The site on translation initiation factor IF-3 from Anaplasma mixes charged side chains with aromatic and aliphatic ones across helices and loops. A binder had to cover the nonpolar surface while leaving the neighboring polar groups either paired or exposed to water.

Target sequence: MSSIGQARSSSLKELKFRLNIEDNDYNIKLNNLKGFIEKGNKVKVSIRFVGRELQYKEVGLGILDRLVNDTEGVARPESSPRMDGNVMSMVFGSKGSGSSSSSLQ

Starting antibody Fv: VH: QVQLVQSGAEVKKPGASVKVSCKASGYSITDGAMNWMRQAPGQGLEWMGWIIELINKIKYADKFQGRVTFTLDTSISTAYMELSRLRSDDTAVYYCARSETVDNSLDYWGQGTLVTVSS VL: DVVMTQSPLSLPVTLGQPASISCRSSQSLLRYGSYDRLHWYLQKPGQSPQLLIYKGSDRFSGVPDRFSGSGSGTDFTLKISRVEAEDVGVYYCMQNLRLTITFGQGTKLEIK

All structures and binding outcomes here were computed rather than measured. Numbering is sequential along each chain; binder residues are marked VH or VL, and unmarked numbered residues are the target's. Each mutant was built on and compared with the working design, the best up to that point.

## VH T101M and VL Y35S

VH Thr101 grazed Gln55, Tyr56 and Glu58, while VL Tyr35 hydrogen-bonded to Glu58. Per the model, T101M/Y35S probably did not alter affinity, and the start remained the working design. Methionine rested against Gln55 and serine made no lasting contact, so a gain may have offset a loss, or neither mattered much.

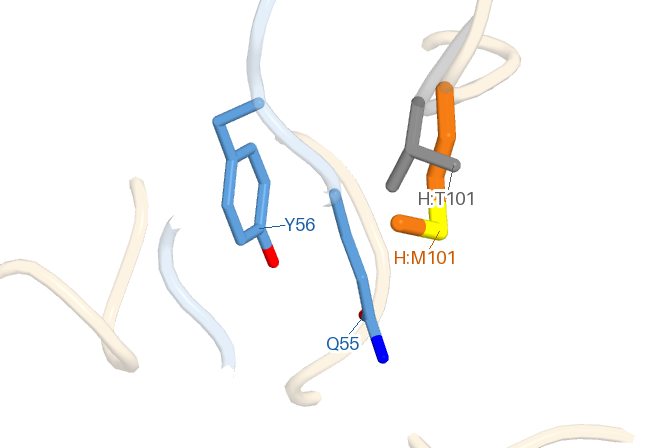
VH T101M beside Gln55 and Tyr56, with the old side chain gray, the new one orange and target residues blue. Each close-up shows one of several predicted models, with close polar atoms joined by dashes; the discussion ignores those that don't recur across predictions.

## VH K59Y

VH Lys59 formed a salt bridge with Asp23. K59Y was predicted to be neutral for binding and was not kept. Tyrosine had no stable partner, although VH Gly32 gained a backbone hydrogen bond to Gln55. The salt bridge appeared dispensable.

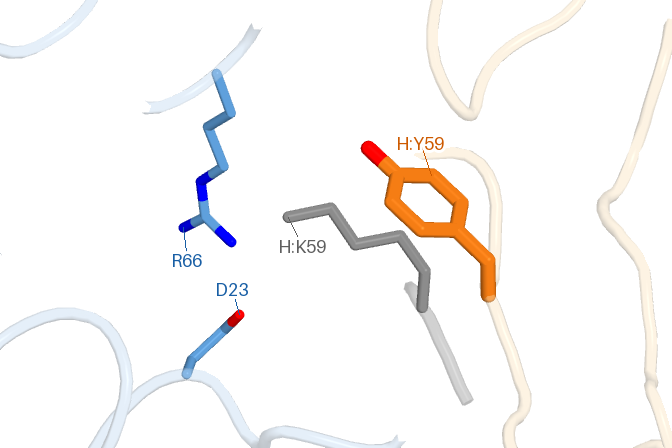
VH K59Y with Asp23 and Arg66.

## VH L54I/D103E

VH Leu54 lay against Arg52 and Tyr56, and VH Asp103 scarcely reached Glu58. With L54I/D103E, modelled binding held, leaving the working design unchanged. Isoleucine kept both contacts, plausibly because it matches leucine in size and character. Glutamate found no partner, and VH Thr30 lost its hydrogen bond to Arg52.

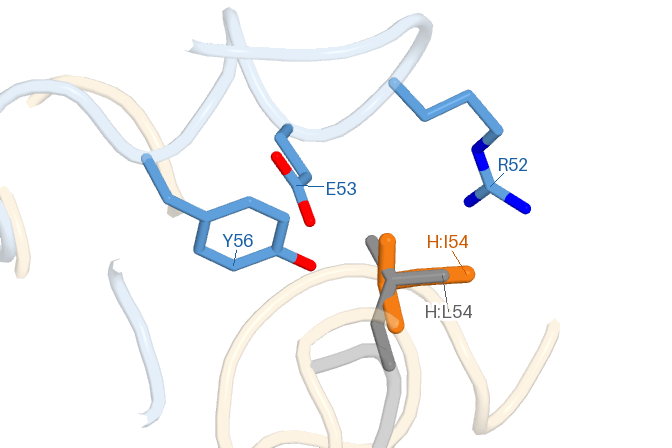
VH L54I with Arg52, Glu53 and Tyr56.

## VL R31K

VL Arg31 leaned on Asp65. Upon R31K, the complex was predicted to form about as readily, and arginine stayed. Lysine made the same contact, suggesting that either long, positive side chain could serve.

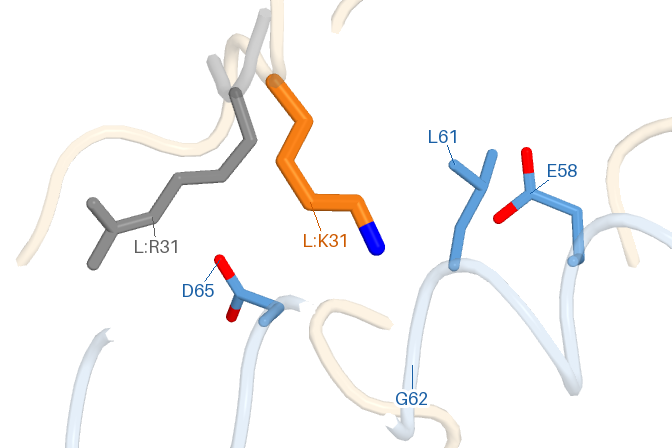
VL R31K with Glu58, Leu61, Gly62 and Asp65.

## VH V102K

VH Val102, in CDR-H3, only brushed Glu58. The V102K change helped predicted binding and entered the working design. Lysine touched Glu58 just as lightly, so the contacts did not explain the gain; longer-range attraction to the carboxylate was one possibility.

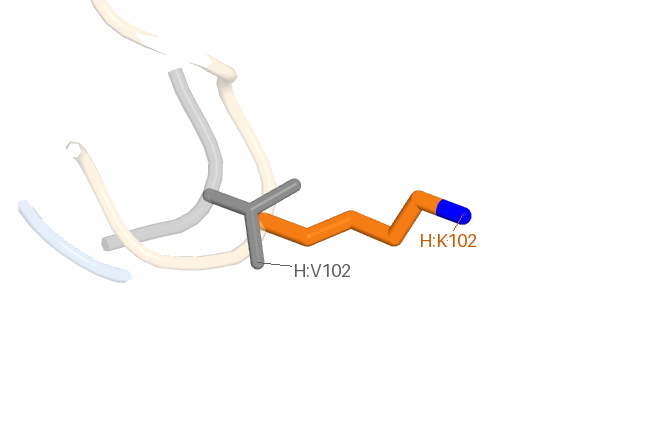
VH V102K, with no target residue near enough to draw.

## VH T101K/D103R

VH Thr101 now sat against Gln55, while VH Asp103 skimmed Glu58. Modelled engagement by the T101K/D103R mutant persisted essentially unchanged, and neither mutation was retained. Lysine added a hydrogen bond to Gln55, and arginine made no sustained contact. The new bond may merely have replaced one with water.

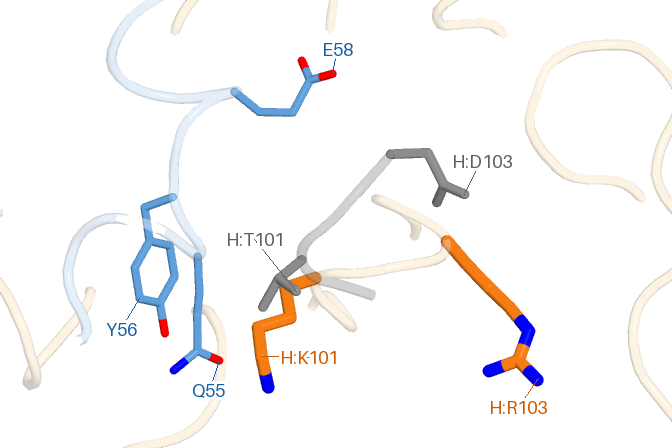
VH T101K/D103R with Gln55, Tyr56 and Glu58.

## VL Y32F/L99N

VL Tyr32 in CDR-L1 contacted Leu61, Ser80, Pro81 and Met90, and VL Leu99 in CDR-L3 covered Val59 and Gly62. Per the model, Y32F/L99N probably boosted affinity greatly, and both mutations were carried forward.

Phenylalanine settled among Leu61, Leu64, Asp65, Val68, Pro81 and Met90, a mostly nonpolar patch compatible with a bare ring. Asparagine preserved leucine's contacts and added a hydrogen bond to the Val59 backbone. Either could have contributed, and this mutant did not separate them.

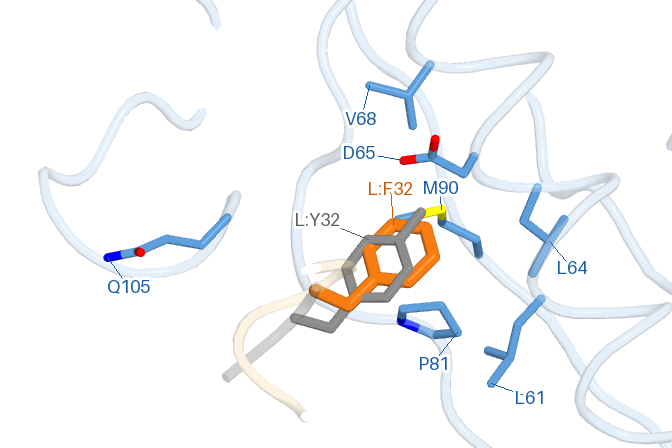
VL Y32F with Leu61, Leu64, Asp65, Val68, Pro81 and Met90.

## VH I52W/I55Y/D103N

In CDR-H2, VH Ile52 touched Tyr56, while VH Ile55 contacted Leu19, Glu53 and Tyr56 and made a backbone hydrogen bond to Asn20. VH Asp103 grazed Glu58. I52W/I55Y/D103N was computed to be strongly unfavorable for binding and was dropped.

Tryptophan reached Tyr56 and Val59, tyrosine hydrogen-bonded to Glu53, and asparagine had no regular partner. Gone were the backbone bond to Asn20, the VH Leu54 contact with Arg52 and the VH Lys59 salt bridge. The larger rings may have displaced a closely fitted loop.

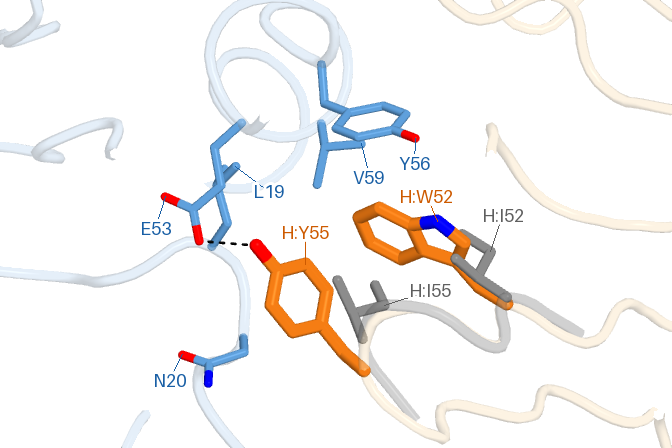
VH I52W/I55Y with Leu19, Asn20, Glu53, Tyr56 and Val59, the old binder overlaid on the new pose.

## VH T101I and VL R98N

VH Thr101 touched Gln55 and Tyr56. VL Arg98 stretched across Asp65, Arg66 and Asn69, with a salt bridge to Asp65 and a hydrogen bond to Asn69. With T101I/R98N, predicted binding worsened, so the working design stood.

Isoleucine kept only Gln55 and asparagine only Asp65. VH Thr30 also lost its bond to Arg52, and VH Asn104 its contact with Glu58. Reduced coverage of the helix by the short asparagine was a plausible cause, though not an isolated one.

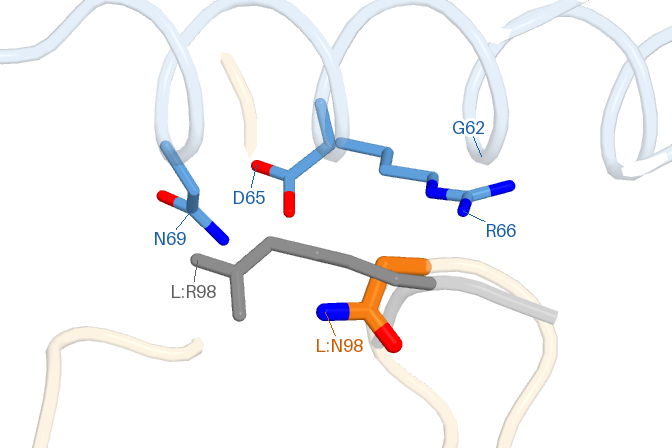
VL R98N with Gly62, Asp65, Arg66 and Asn69.

## VH I55M/K57T and VL N99K

VH Ile55 lay against Leu19, Glu53 and Tyr56. VH Lys57 touched Asn20 and bonded to the Leu19 backbone, as VL Asn99 did to the Val59 backbone. Upon I55M/K57T/N99K, the complex was expected to form far less readily, and the mutant was discarded.

Methionine exchanged Glu53 for Val59, and threonine kept only Asn20. VL Lys99 left Val59 and Gly62, replaced VH Lys59 as the partner of Asp23 and approached the positive Arg66. That lost fit and repulsion probably contributed, although the VH mutations could have too.

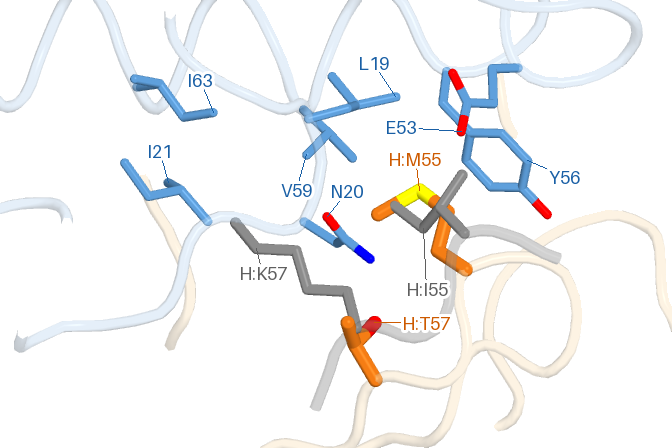
VH I55M/K57T with Leu19, Asn20, Glu53, Tyr56 and Val59.

## VH G32E

VH Gly32, in CDR-H1, made a backbone hydrogen bond to Tyr56. The G32E change was neutral for modelled binding and was left out. Glutamate hardly met Tyr56, and VH Thr30 lost its hydrogen bonds. A new backbone bond from VH Asp31 to Tyr56, plus contacts from VH Trp50 and VH Ile55 to Val59, may have compensated.

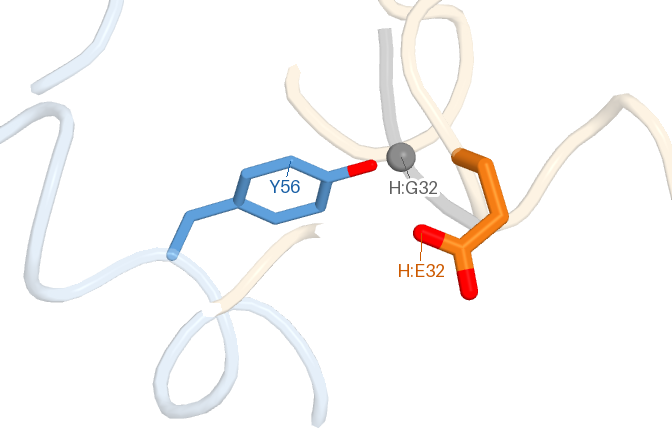
VH G32E beside Tyr56.

## VH S28E and VL G33H/N99D

VH Ser28 brushed Arg52, VL Gly33 had no consistent contact, and VL Asn99 sat on Val59 and Gly62. Predicted engagement by the S28E/G33H/N99D mutant waned, and it was set aside.

The first two positions stayed peripheral, while aspartate lost asparagine's contacts. A carboxylate cannot donate a hydrogen bond to a backbone carbonyl and is costly to bury, making N99D the likeliest cause.

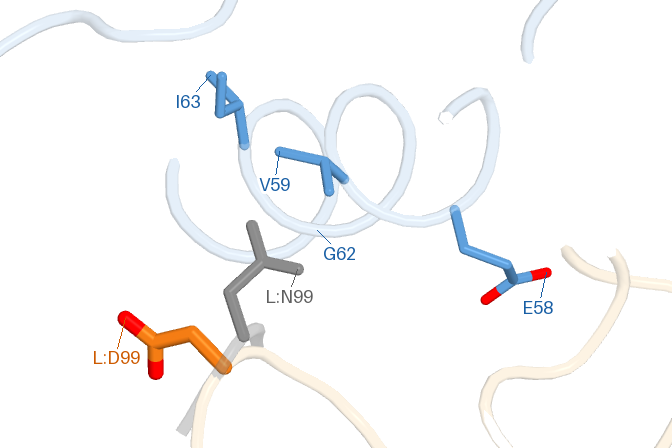
VL N99D with Glu58, Val59, Gly62 and Ile63.

## VL R98Y

VL Arg98 spanned Asp65, Arg66 and Asn69, pairing its charge with Asp65. Per the model, R98Y probably left affinity unaltered, and arginine was retained. Tyrosine covered the same residues and kept the Asn69 hydrogen bond without the salt bridge. Reach therefore seemed more important than charge.

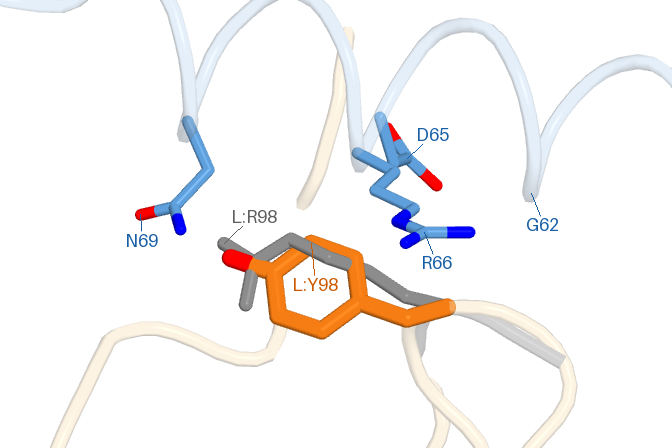
VL R98Y with Gly62, Asp65, Arg66 and Asn69.

## VL Y35F

VL Tyr35 hydrogen-bonded to Glu58. Y35F was computed to be neutral for binding and was not adopted. Phenylalanine made only glancing contact. As the serine mutant had suggested, the bond seemed expendable, perhaps because VL Arg37 also paired with Glu58.

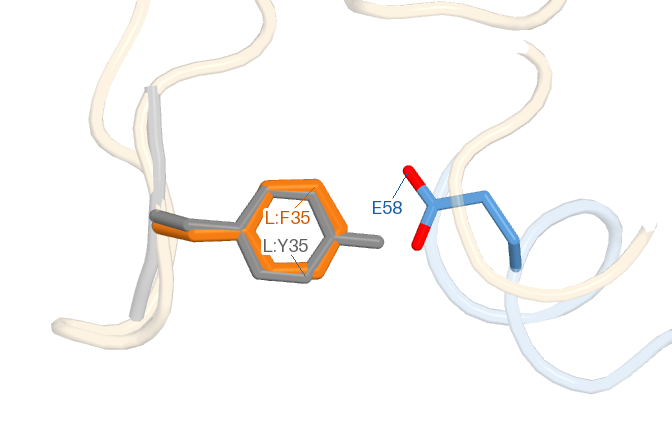
VL Y35F beside Glu58.

## VH A33G/K57G/N104L

VH Ala33 grazed Tyr56, VH Lys57 engaged Leu19 and Asn20, and VH Asn104 rested on Glu58. With A33G/K57G/N104L, predicted binding improved, and this became the working design.

VH Gly33 made a backbone hydrogen bond to Tyr56, replacing those from VH Thr30 and VH Gly32, and leucine covered both Tyr56 and Glu58. VH Gly57 scarcely met Asn20, but neighboring VH Asn56 gained a backbone bond to it, and VH Ile55 reached Val59. The glycines may have let the loops settle while leucine added nonpolar contact; their separate shares were unknown.

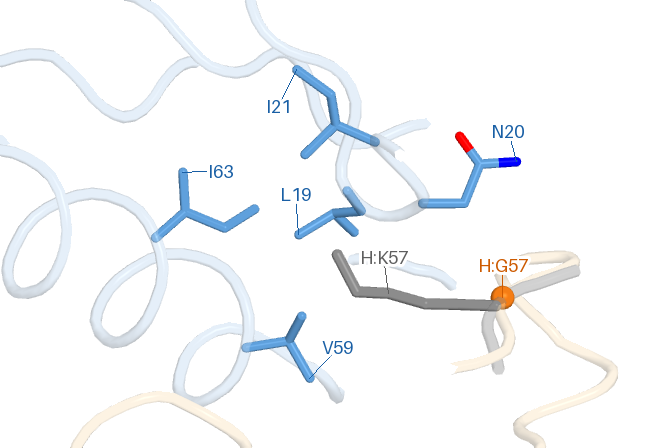
VH K57G with Leu19, Asn20, Ile21, Val59 and Ile63.

## VH L54I/N56H and VL F32Y

VH Leu54 touched Arg52, Glu53 and Tyr56, VH Asn56 bonded to Asn20, and VL Phe32 occupied the patch around Leu61 and Met90. Upon L54I/N56H/F32Y, the modelled complex formed about as readily, so nothing was carried forward.

Both VH replacements preserved their contacts. Tyrosine gave up Leu64, Asp65 and Val68 and regained Ser80. Either ring thus seemed acceptable, hinting, without isolating it, that VL L99N had mattered more in the earlier pair.

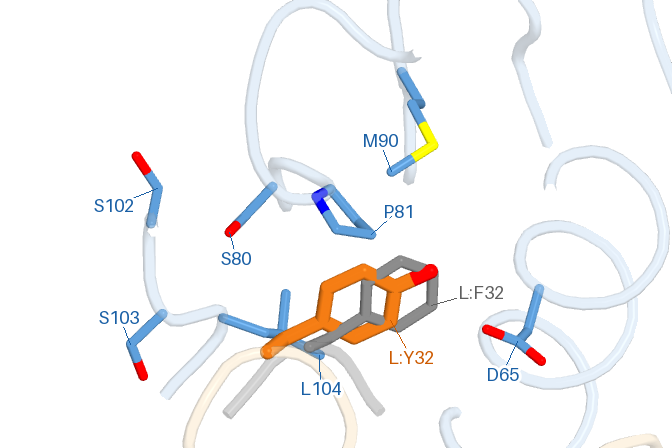
VL F32Y with Asp65, Ser80, Pro81 and Met90.

## VL L30S

VL Leu30 had no persistent target contact. The L30S change was neutral for predicted binding and was not kept. Serine likewise stayed off the target, probably explaining the tolerance, although VH Ile55 lost its contact with Val59.

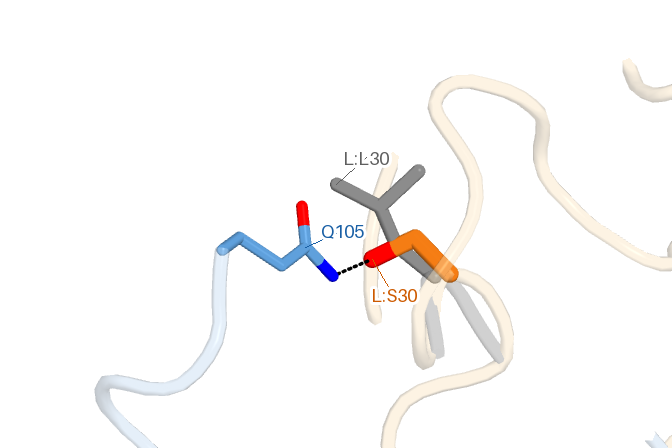
VL L30S near Gln105.

## The resulting design and what the target favored

The best design carried VH A33G/K57G/V102K/N104L and VL Y32F/L99N. It was predicted to bind far better than the start, with a confidently modelled interface.

Final sequence: VH: QVQLVQSGAEVKKPGASVKVSCKASGYSITDGGMNWMRQAPGQGLEWMGWIIELINGIKYADKFQGRVTFTLDTSISTAYMELSRLRSDDTAVYYCARSETKDLSLDYWGQGTLVTVSS VL: DVVMTQSPLSLPVTLGQPASISCRSSQSLLRFGSYDRLHWYLQKPGQSPQLLIYKGSDRFSGVPDRFSGSGSGTDFTLKISRVEAEDVGVYYCMQNLRNTITFGQGTKLEIK

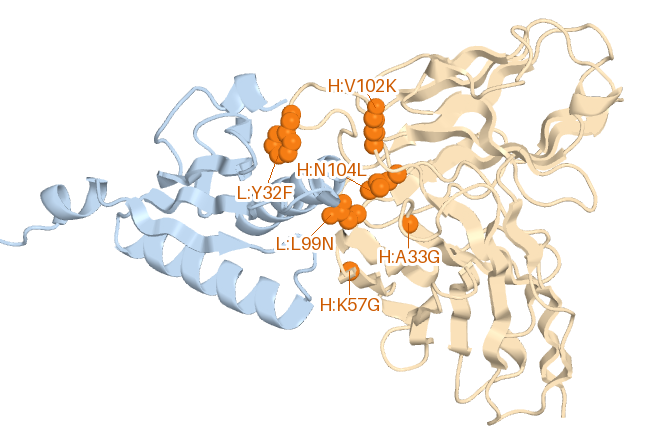
The whole final complex, with the target pale blue, the binder pale orange and side chains that differ from the start as orange spheres.

On VL, the predictions favored an aromatic ring at position 32 against Leu61, Pro81 and Met90, and a side chain at 98 large enough to span Asp65 to Asn69. At VL 99 they favored a small neutral amide bonded to the Val59 backbone.

On VH, they favored aliphatic residues at 52, 54, 55 and 104 around Tyr56, with glycines at 33 and 57 accompanying backbone bonds to Tyr56 and Asn20. VH Lys102 helped without a clear contact. VH Asp31 and VL Arg37 made salt bridges to Arg52 and Glu58 but were never varied, while the bridges from VH Lys59 and VL Arg98 each appeared replaceable.

The predictions argued against bulky aromatics together at VH 52 and 55, a short side chain at VL 98, and either charge at VL 99, though each warning came from a mutant with several mutations. Overall, they favored close fit and backbone hydrogen bonds over additional charge pairs.